# Designing a minibinder for a SnoaL-like protein from Persephonella

Target, a SnoaL-like domain-containing protein: MEDYYSFVKEWIISWNTREIEKIISHYSDEVEISSPMIKKVGFSENGLLKGKENVKNYWKSALKRFPDLYFELIDYTVGENCVTVFYISVADLLAMETLWFDSEGKIKKVNVCYRPI

Starting binder, 93 residues: SIEKLLEELRKELEGRGVDEDLFGMILQIIKRLKKRGAKDSQIEEFLLEFLREVEEDDDPGERELKKKANELADEFREAYRGEFDLREAILNQ

The two are predicted to dock like this:
Amino acid sequence: MEDYYSFVKEWIISWNTREIEKIISHYSDEVEISSPMIKKVGFSENGLLKGKENVKNYWKSALKRFPDLYFELIDYTVGENCVTVFYISVADLLAMETLWFDSEGKIKKVNVCYRPI
Amino acid sequence: SIEKLLEELRKELEGRGVDEDLFGMILQIIKRLKKRGAKDSQIEEFLLEFLREVEEDDDPGERELKKKANELADEFREAYRGEFDLREAILNQ
């Protein structure tokens, strides 16, 4: 059964309900995230974050910064052990976010690309 | 009117002690539906359906209401797909 649709829907809902523990539960302990927003808001100098605790702290800050957060799912595409989610993010940014999965189905790596809509 | 329904929703949420996060989320949803071409009557329908969820006697907590708002937004976006799609979002770059 193809469960990428269910995964993406649950991932979006976890953000829109602001459930930090549900959000982080999708991720491996050793997750690595690359995003220009991480650099822009000062959480790292190179836009990279490694490890569940650093990532969790970044997202707690984002949820506080955007109390009216609503991610609007547009679509998704599937690759080899990965999915790219197309959604409208905070601040009216179009996001294309690729989530790579480990052998246990947890997200081990993320890359996010943004542009204004 | 949309303004009257929004004021009613704000009062209901304040009466339940639900924080401003949910109301702000509803405003974002409405903004997105309008950009997809939803008419005022369709926005009113969304608000009326969501108000019904808020007024339910065994009312869900704030978390469940945010989940319901997300689900209802999905249903209304599907109804108003019209000419909006990923192609148009990209091409209007």

The target site spans helical residues K9, I12, I13, N16 and T17, strand residues E72, I88 and S89, and loop residues R18, E19, P67 to Y70, and D92. The binder faces it with its second and fourth helices.

All structures and binding outcomes here are computed predictions, not laboratory measurements. Each round applies one or more swaps to the binder and compares the result with the working design, the best so far.

## Round 1: I29K

Q: Will I29K let the binder engage the target more strongly?

A: No, far less strongly, by prediction. I29, in helix 2, rests against target Y70, and with lysine the complex cannot be modelled reliably. A charged group is probably a poor replacement for a hydrophobic one beside this ring. The swap is dropped.

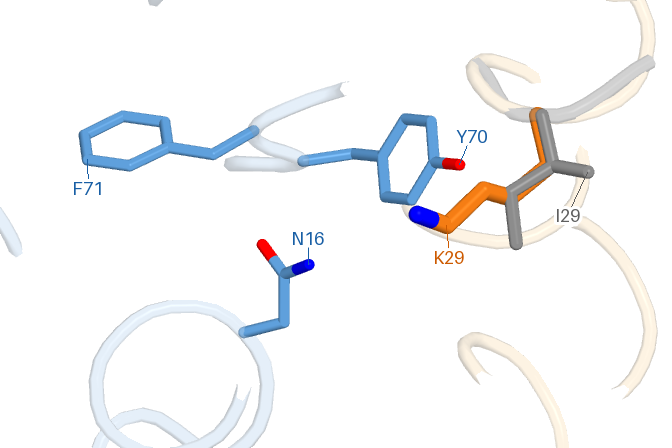
I29K laid onto the earlier pose near target N16, Y70 and F71, with the old side chain gray, the new one orange and target residues blue. The close-ups each come from a single predicted structure, whose polar contacts are dashed; some don't hold up in repeat predictions, and the text doesn't count them.

## Round 2: R77Y

Q: How does R77Y compare with the working design?

A: It is predicted to underperform and is not kept. R77, in helix 4, hydrogen-bonds to target Y70 and forms a salt bridge with target E72. Tyrosine keeps the hydrogen bond and lies against both residues, but is uncharged. The lost salt bridge is the likely cost.

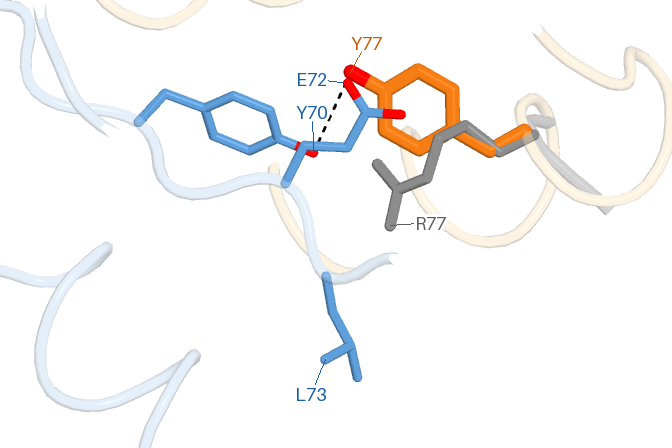
R77Y with target Y70, E72 and L73.

## Round 3: R32K/A73V/R77Q

Q: Does R32K/A73V/R77Q leave binding unchanged?

A: No, predicted binding falls steeply, and the pose becomes uncertain. R32, in helix 2, hydrogen-bonds to the backbone of target Y70 and S89 and pairs with target E72. Lysine has fewer donors for such a network, glutamine cannot replace R77's charge, and valine adds bulk where A73 grazes target Y70. Any could contribute, and none is kept.

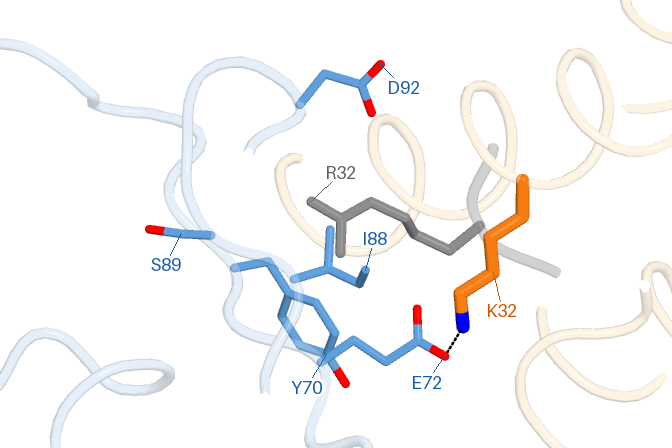
R32K with target Y70, E72, I88, S89 and D92.

## Round 4: K66R

Q: Quick check on K66R: gain, loss, or wash?

A: A predicted gain, and K66R joins the working design. Both side chains reach from helix 4 to lie against target T17 and R18, despite sharing R18's positive charge. The unchanged contacts leave the gain unexplained, though arginine's broad, flat end may fit this surface better.

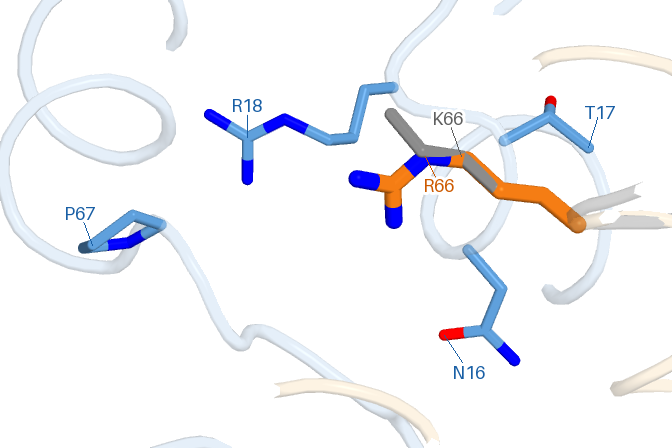
K66R with target N16, T17, R18 and P67.

## Round 5: L86E/I90L

Q: Would the L86E/I90L variant bind less well than the working design?

A: No, it is expected to bind better, and both swaps carry forward. These helix 4 positions have no lasting target contact just before or after the change. Elsewhere, binder R32 loses its close packing with target E72 but keeps the salt bridge. The contacts do not explain the improvement.

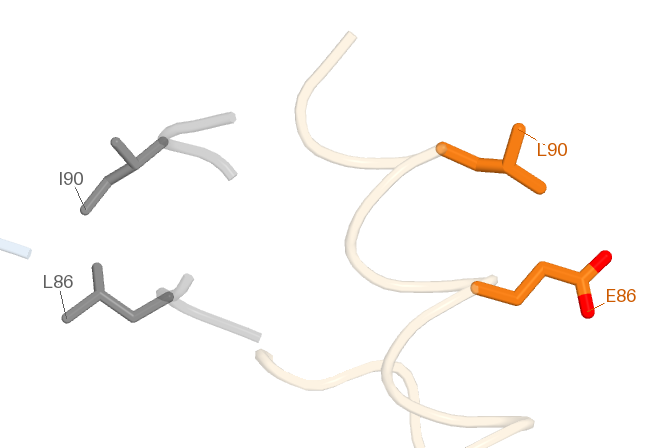
L86E/I90L, with the old binder laid onto the new pose and no target residue close enough to draw.

## Round 6: G24N/K31Y/N70F

Q: What happens to binding in the G24N/K31Y/N70F variant?

A: It is predicted to go down, so the working design stands. N24 leans on target D68, while binder Q28 loses its hold there. Y31 replaces a salt bridge to target D92 with a hydrogen bond. F70 covers target I12, I13, N16 and Y70 but gives up N70's hydrogen bond to N16. The added contact apparently does not repay the polar losses.

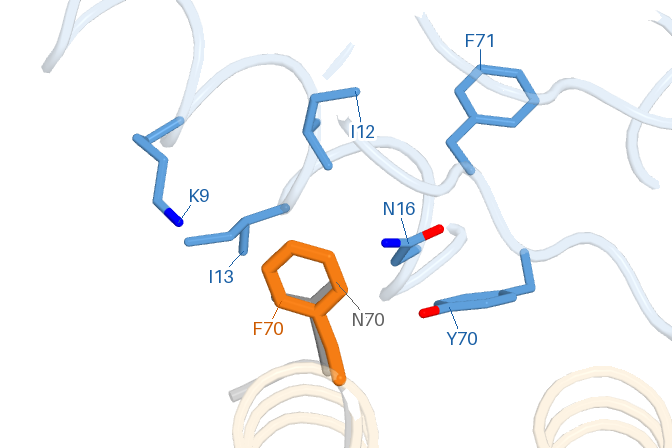
N70F with target K9, I12, I13, N16, Y70 and F71.

## Round 7: K31N/K35V/R36P

Q: Will K31N/K35V/R36P strengthen the binder's grip?

A: No, the predicted grip is far weaker, with no dependable placement on the target. The swaps remove salt bridges from K31 to target D92 and from R36 to target E72, while K35 only skimmed target I117. Proline may also distort helix 2. All are discarded.

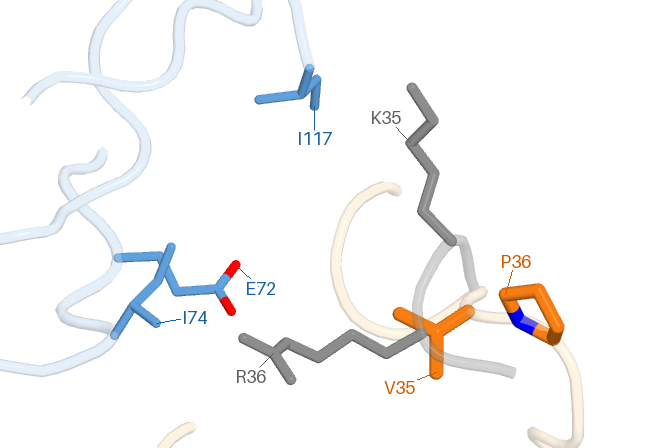
K35V/R36P laid onto the earlier pose near target E72, I74 and I117.

## Round 8: Q28L/I29L/A73K

Q: How does Q28L/I29L/A73K measure up against the working design?

A: It falls far short in the prediction, which settles on no clear pose. Leucine cannot make Q28's hydrogen bond to target D68. The other swaps reshape the surface facing target Y70 and put a long, charged side chain beside it. Their effects cannot be separated, and none is kept.

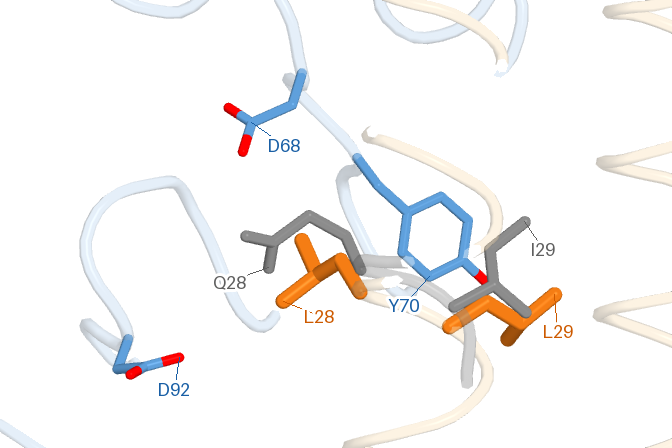
Q28L/I29L laid onto the earlier pose near target D68, Y70 and D92.

## Round 9: G24H/R66T

Q: Is binding unchanged by G24H/R66T?

A: No, computed binding drops sharply, and the pair is rejected. H24 settles against target D68 as binder Q28 loses its packing there. The short T66 touches target N16 and T17 but no longer reaches R18. Lost reach may matter, although H24 could share the blame.

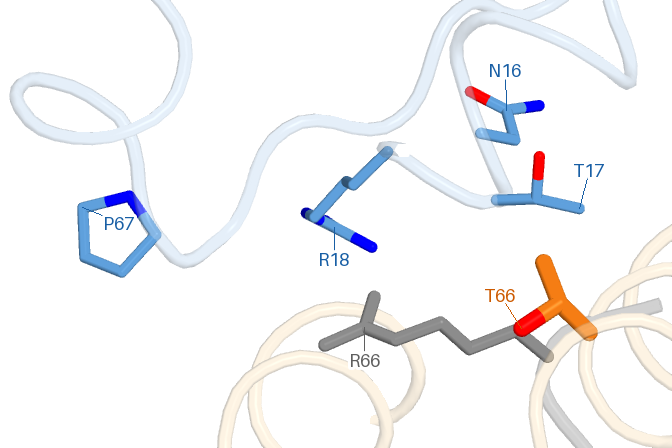
R66T with target N16, T17, R18 and P67.

## Round 10: N70I/R77Y

Q: Is N70I/R77Y a gain, a loss, or a wash?

A: A predicted loss, so neither swap stays. I70 touches target N16 but cannot hydrogen-bond to it, and Y77 again forfeits the salt bridge to target E72. R77Y was unfavorable alone, so this round says little about N70I itself.

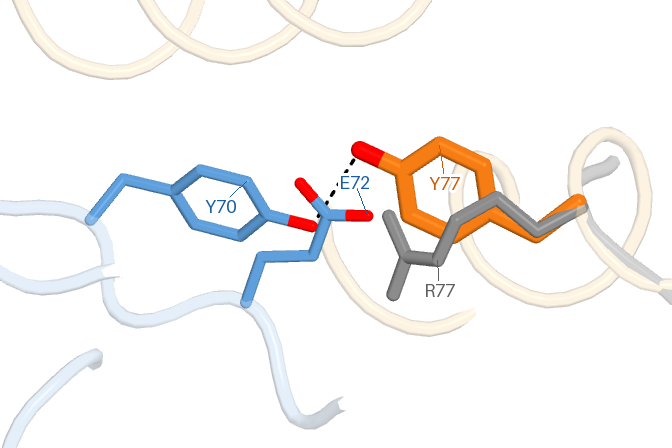
R77Y with target Y70 and E72.

## Round 11: D21E/D74S

Q: Would D21E/D74S bind less well than the working design?

A: Yes, less well as modelled, and it is set aside. E21, in helix 2, keeps contact with target P67 and adds a salt bridge to target R18. However, S74 gives up helix 4's salt bridge to target K9, and binder R77 shifts its hydrogen bond from target Y70 to the L73 backbone. These losses seem to outweigh the new pairing.

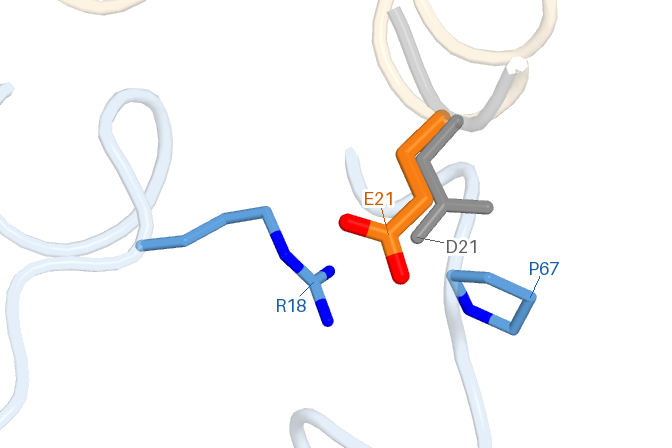
D21E with target R18 and P67.

## Round 12: Q28Y/I29W

Q: What does Q28Y/I29W do to binding?

A: Predicted binding plunges, and no trustworthy pose emerges. Q28 hydrogen-bonded to target D68 and I29 nestled against target Y70. Two large rings side by side probably overcrowd this patch. Both are dropped.

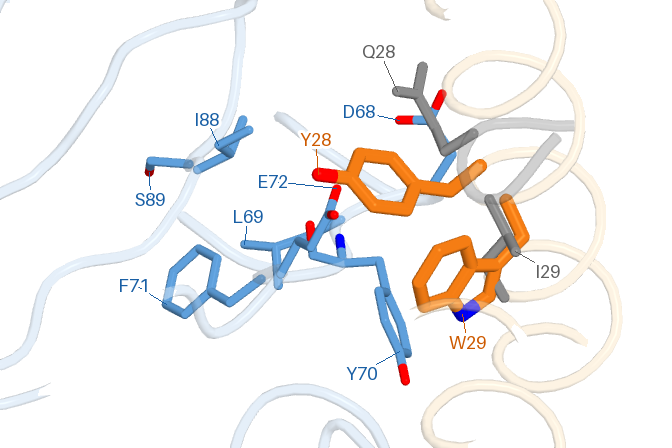
Q28Y/I29W with target residues including D68, Y70 and E72.

## Round 13: R36E/N70M/D74M

Q: Will R36E/N70M/D74M make the binder hold the target more tightly?

A: No, it is expected to hold far less tightly, and its position is unresolved. Glutamate puts a negative charge where R36 paired with target E72, inviting repulsion. The methionines cannot reproduce N70's hydrogen bond to target N16 or D74's salt bridge to target K9. The working design stays.

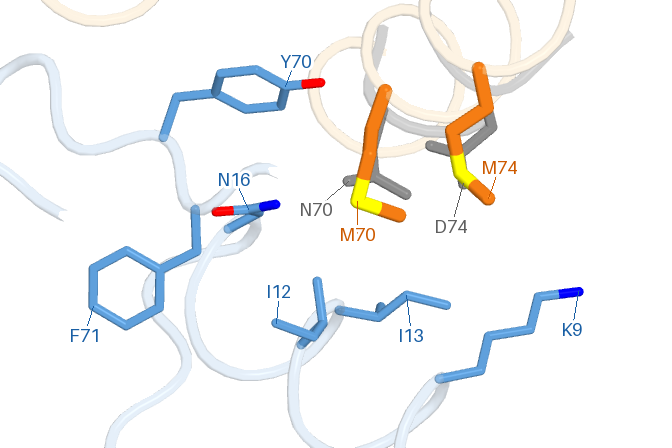
N70M/D74M with target residues including K9, I13, N16 and Y70.

## Round 14: M25V/K31R/R77K

Q: How does M25V/K31R/R77K fare against the working design?

A: It is predicted to underperform badly and is discarded. M25, in helix 2, spans target N16 and Y70, whereas the shorter valine touches D68 and Y70. R31 preserves the salt bridge to target D92. K77 leaves target Y70 and E72 for the L73 backbone. The changes at 25 and 77 are the likelier causes.

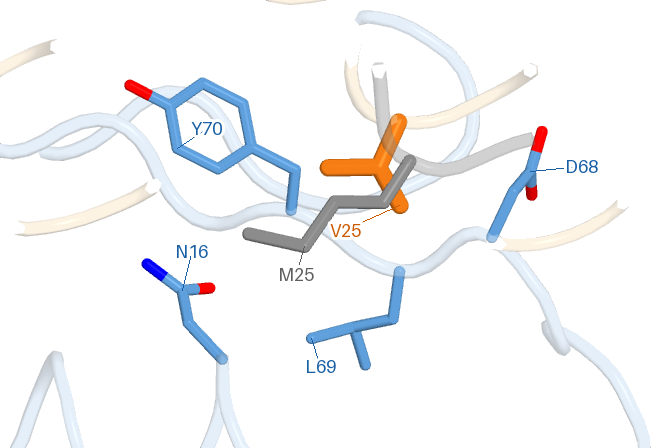
M25V with target N16, D68, L69 and Y70.

## Round 15: R32F/R66Q

Q: Does R32F/R66Q leave binding as it was?

A: No, modelled binding goes far down, and the binder adopts a different pose. F32 lies against target D75 and F86, while Q66 hydrogen-bonds to target N111. Phenylalanine can make neither R32's backbone hydrogen bonds nor its salt bridge, which may help explain the move. Neither swap is kept.

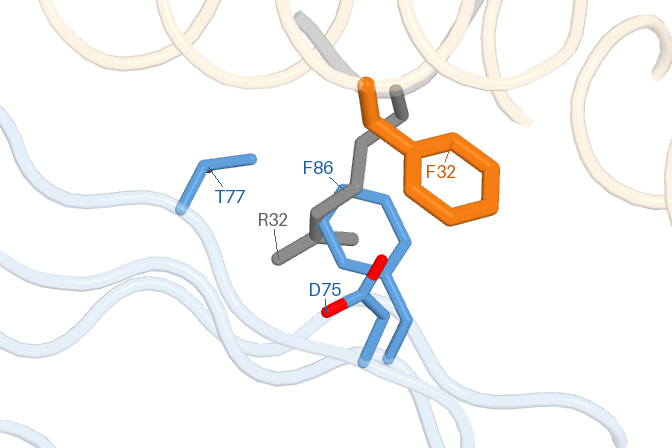
R32F with target D75, T77 and F86, the old binder laid onto the new pose.

## Round 16: D21S/Q28N/R63V

Q: Quick check on D21S/Q28N/R63V: gain, loss, or wash?

A: A predicted gain, and all three enter the working design. S21 keeps contact with target P67. The shorter N28 hydrogen-bonds to both the side chain and backbone of target D68. V63, in helix 4, still touches target T17 and E19 but gives up the E19 salt bridge. Binder R32 also closes in on target E72 again. The added backbone bond is a plausible benefit, but no swap is isolated.

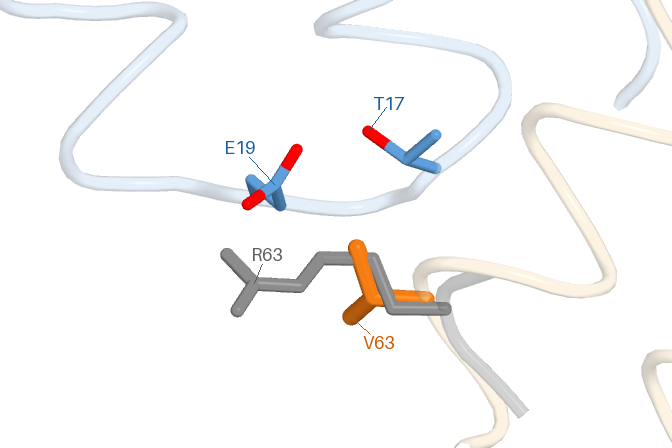
R63V with target T17 and E19.

## Round 17: R66E

Q: Would R66E bind less well than the working design?

A: Yes, far less well in the prediction, so R66 stays. Glutamate turns the like-charge encounter with target R18 into a salt bridge and still touches T17, but loses contact with target N16. Charge pairing cannot explain this result. Arginine's length and shape may matter more here.

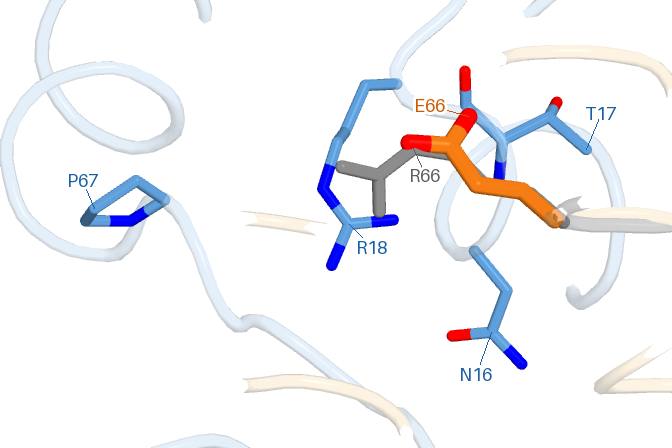
R66E with target N16, T17, R18 and P67.

## Round 18: G24V/K67A/R77K

Q: What happens to binding with G24V/K67A/R77K?

A: It is expected to go down, and the swaps are dropped. V24 presses against target D68, while A67, in helix 4, retains little of K67's contact with target T17. K77 keeps the salt bridge to target E72 but trades the Y70 hydrogen bond for one to the L73 backbone. Charge alone may not be enough at 77, though the other swaps could also be responsible.

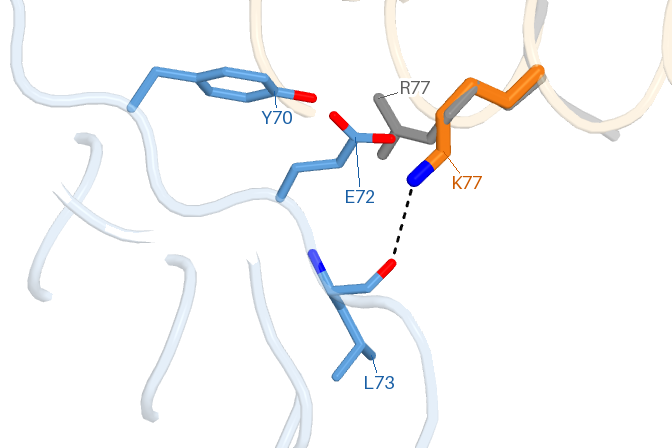
R77K with target Y70, E72 and L73.

## Round 19: G15A/S41E/E83K

Q: Will G15A/S41E/E83K let the binder engage the target more strongly?

A: No, about as strongly, by prediction. These positions, in helices 1, 3 and 4, make no sustained target contact before or after, which fits the neutral result. The working design is unchanged.

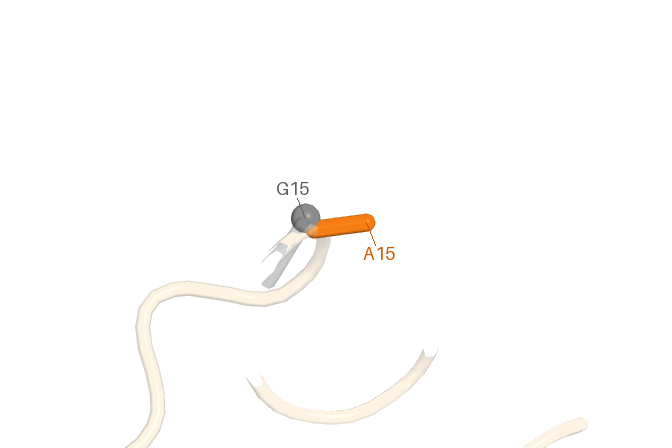
G15A, with no target residue close enough to draw.

## The final design

The best design comes from round 16 and carries D21S/Q28N/R63V/K66R/L86E/I90L. It is predicted to bind far better than the start, with a confidently modelled interface.

Final sequence: SIEKLLEELRKELEGRGVDESLFGMILNIIKRLKKRGAKDSQIEEFLLEFLREVEEDDDPGEVELRKKANELADEFREAYRGEFDEREALLNQ

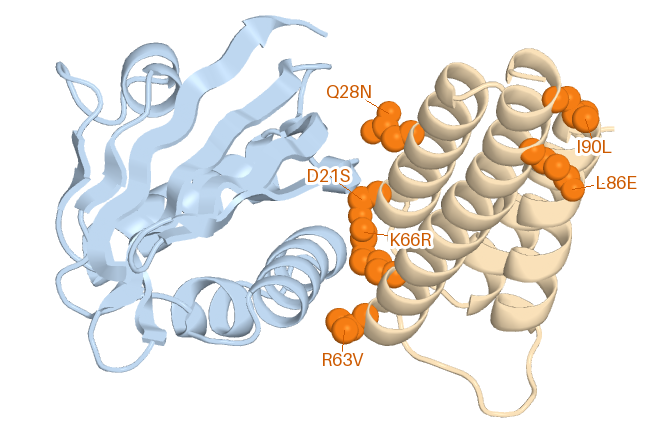
The final complex, with the target pale blue, the binder pale orange and side chains that differ from the start as orange spheres.

## What this target wants

The predictions favor hydrophobic contact with target Y70, surrounded by well-placed polar groups. Binder M25 and I29 lie against the ring. R32 hydrogen-bonds to the target backbone and joins R36 and R77 in pairing with target E72, while R77 also hydrogen-bonds to Y70.

Around this center, the favored design has a short amide, N28, for target D68, and another, N70, for target N16. Positive K31 meets target D92, and negative D74 meets target K9. Arginine is the best residue tried at 66, despite neighboring target R18. Smaller side chains suffice at 21 and 63.

The predictions argue against lysine at 29, tyrosine at 77 and glutamate at 66, each tested alone. Grouped swaps also suggest avoiding large rings at 28 and 29, side chains bulkier than glycine at 24 or alanine at 73, proline in helix 2, and trading polar links for hydrophobic contact. A new salt bridge does not by itself mean better predicted binding.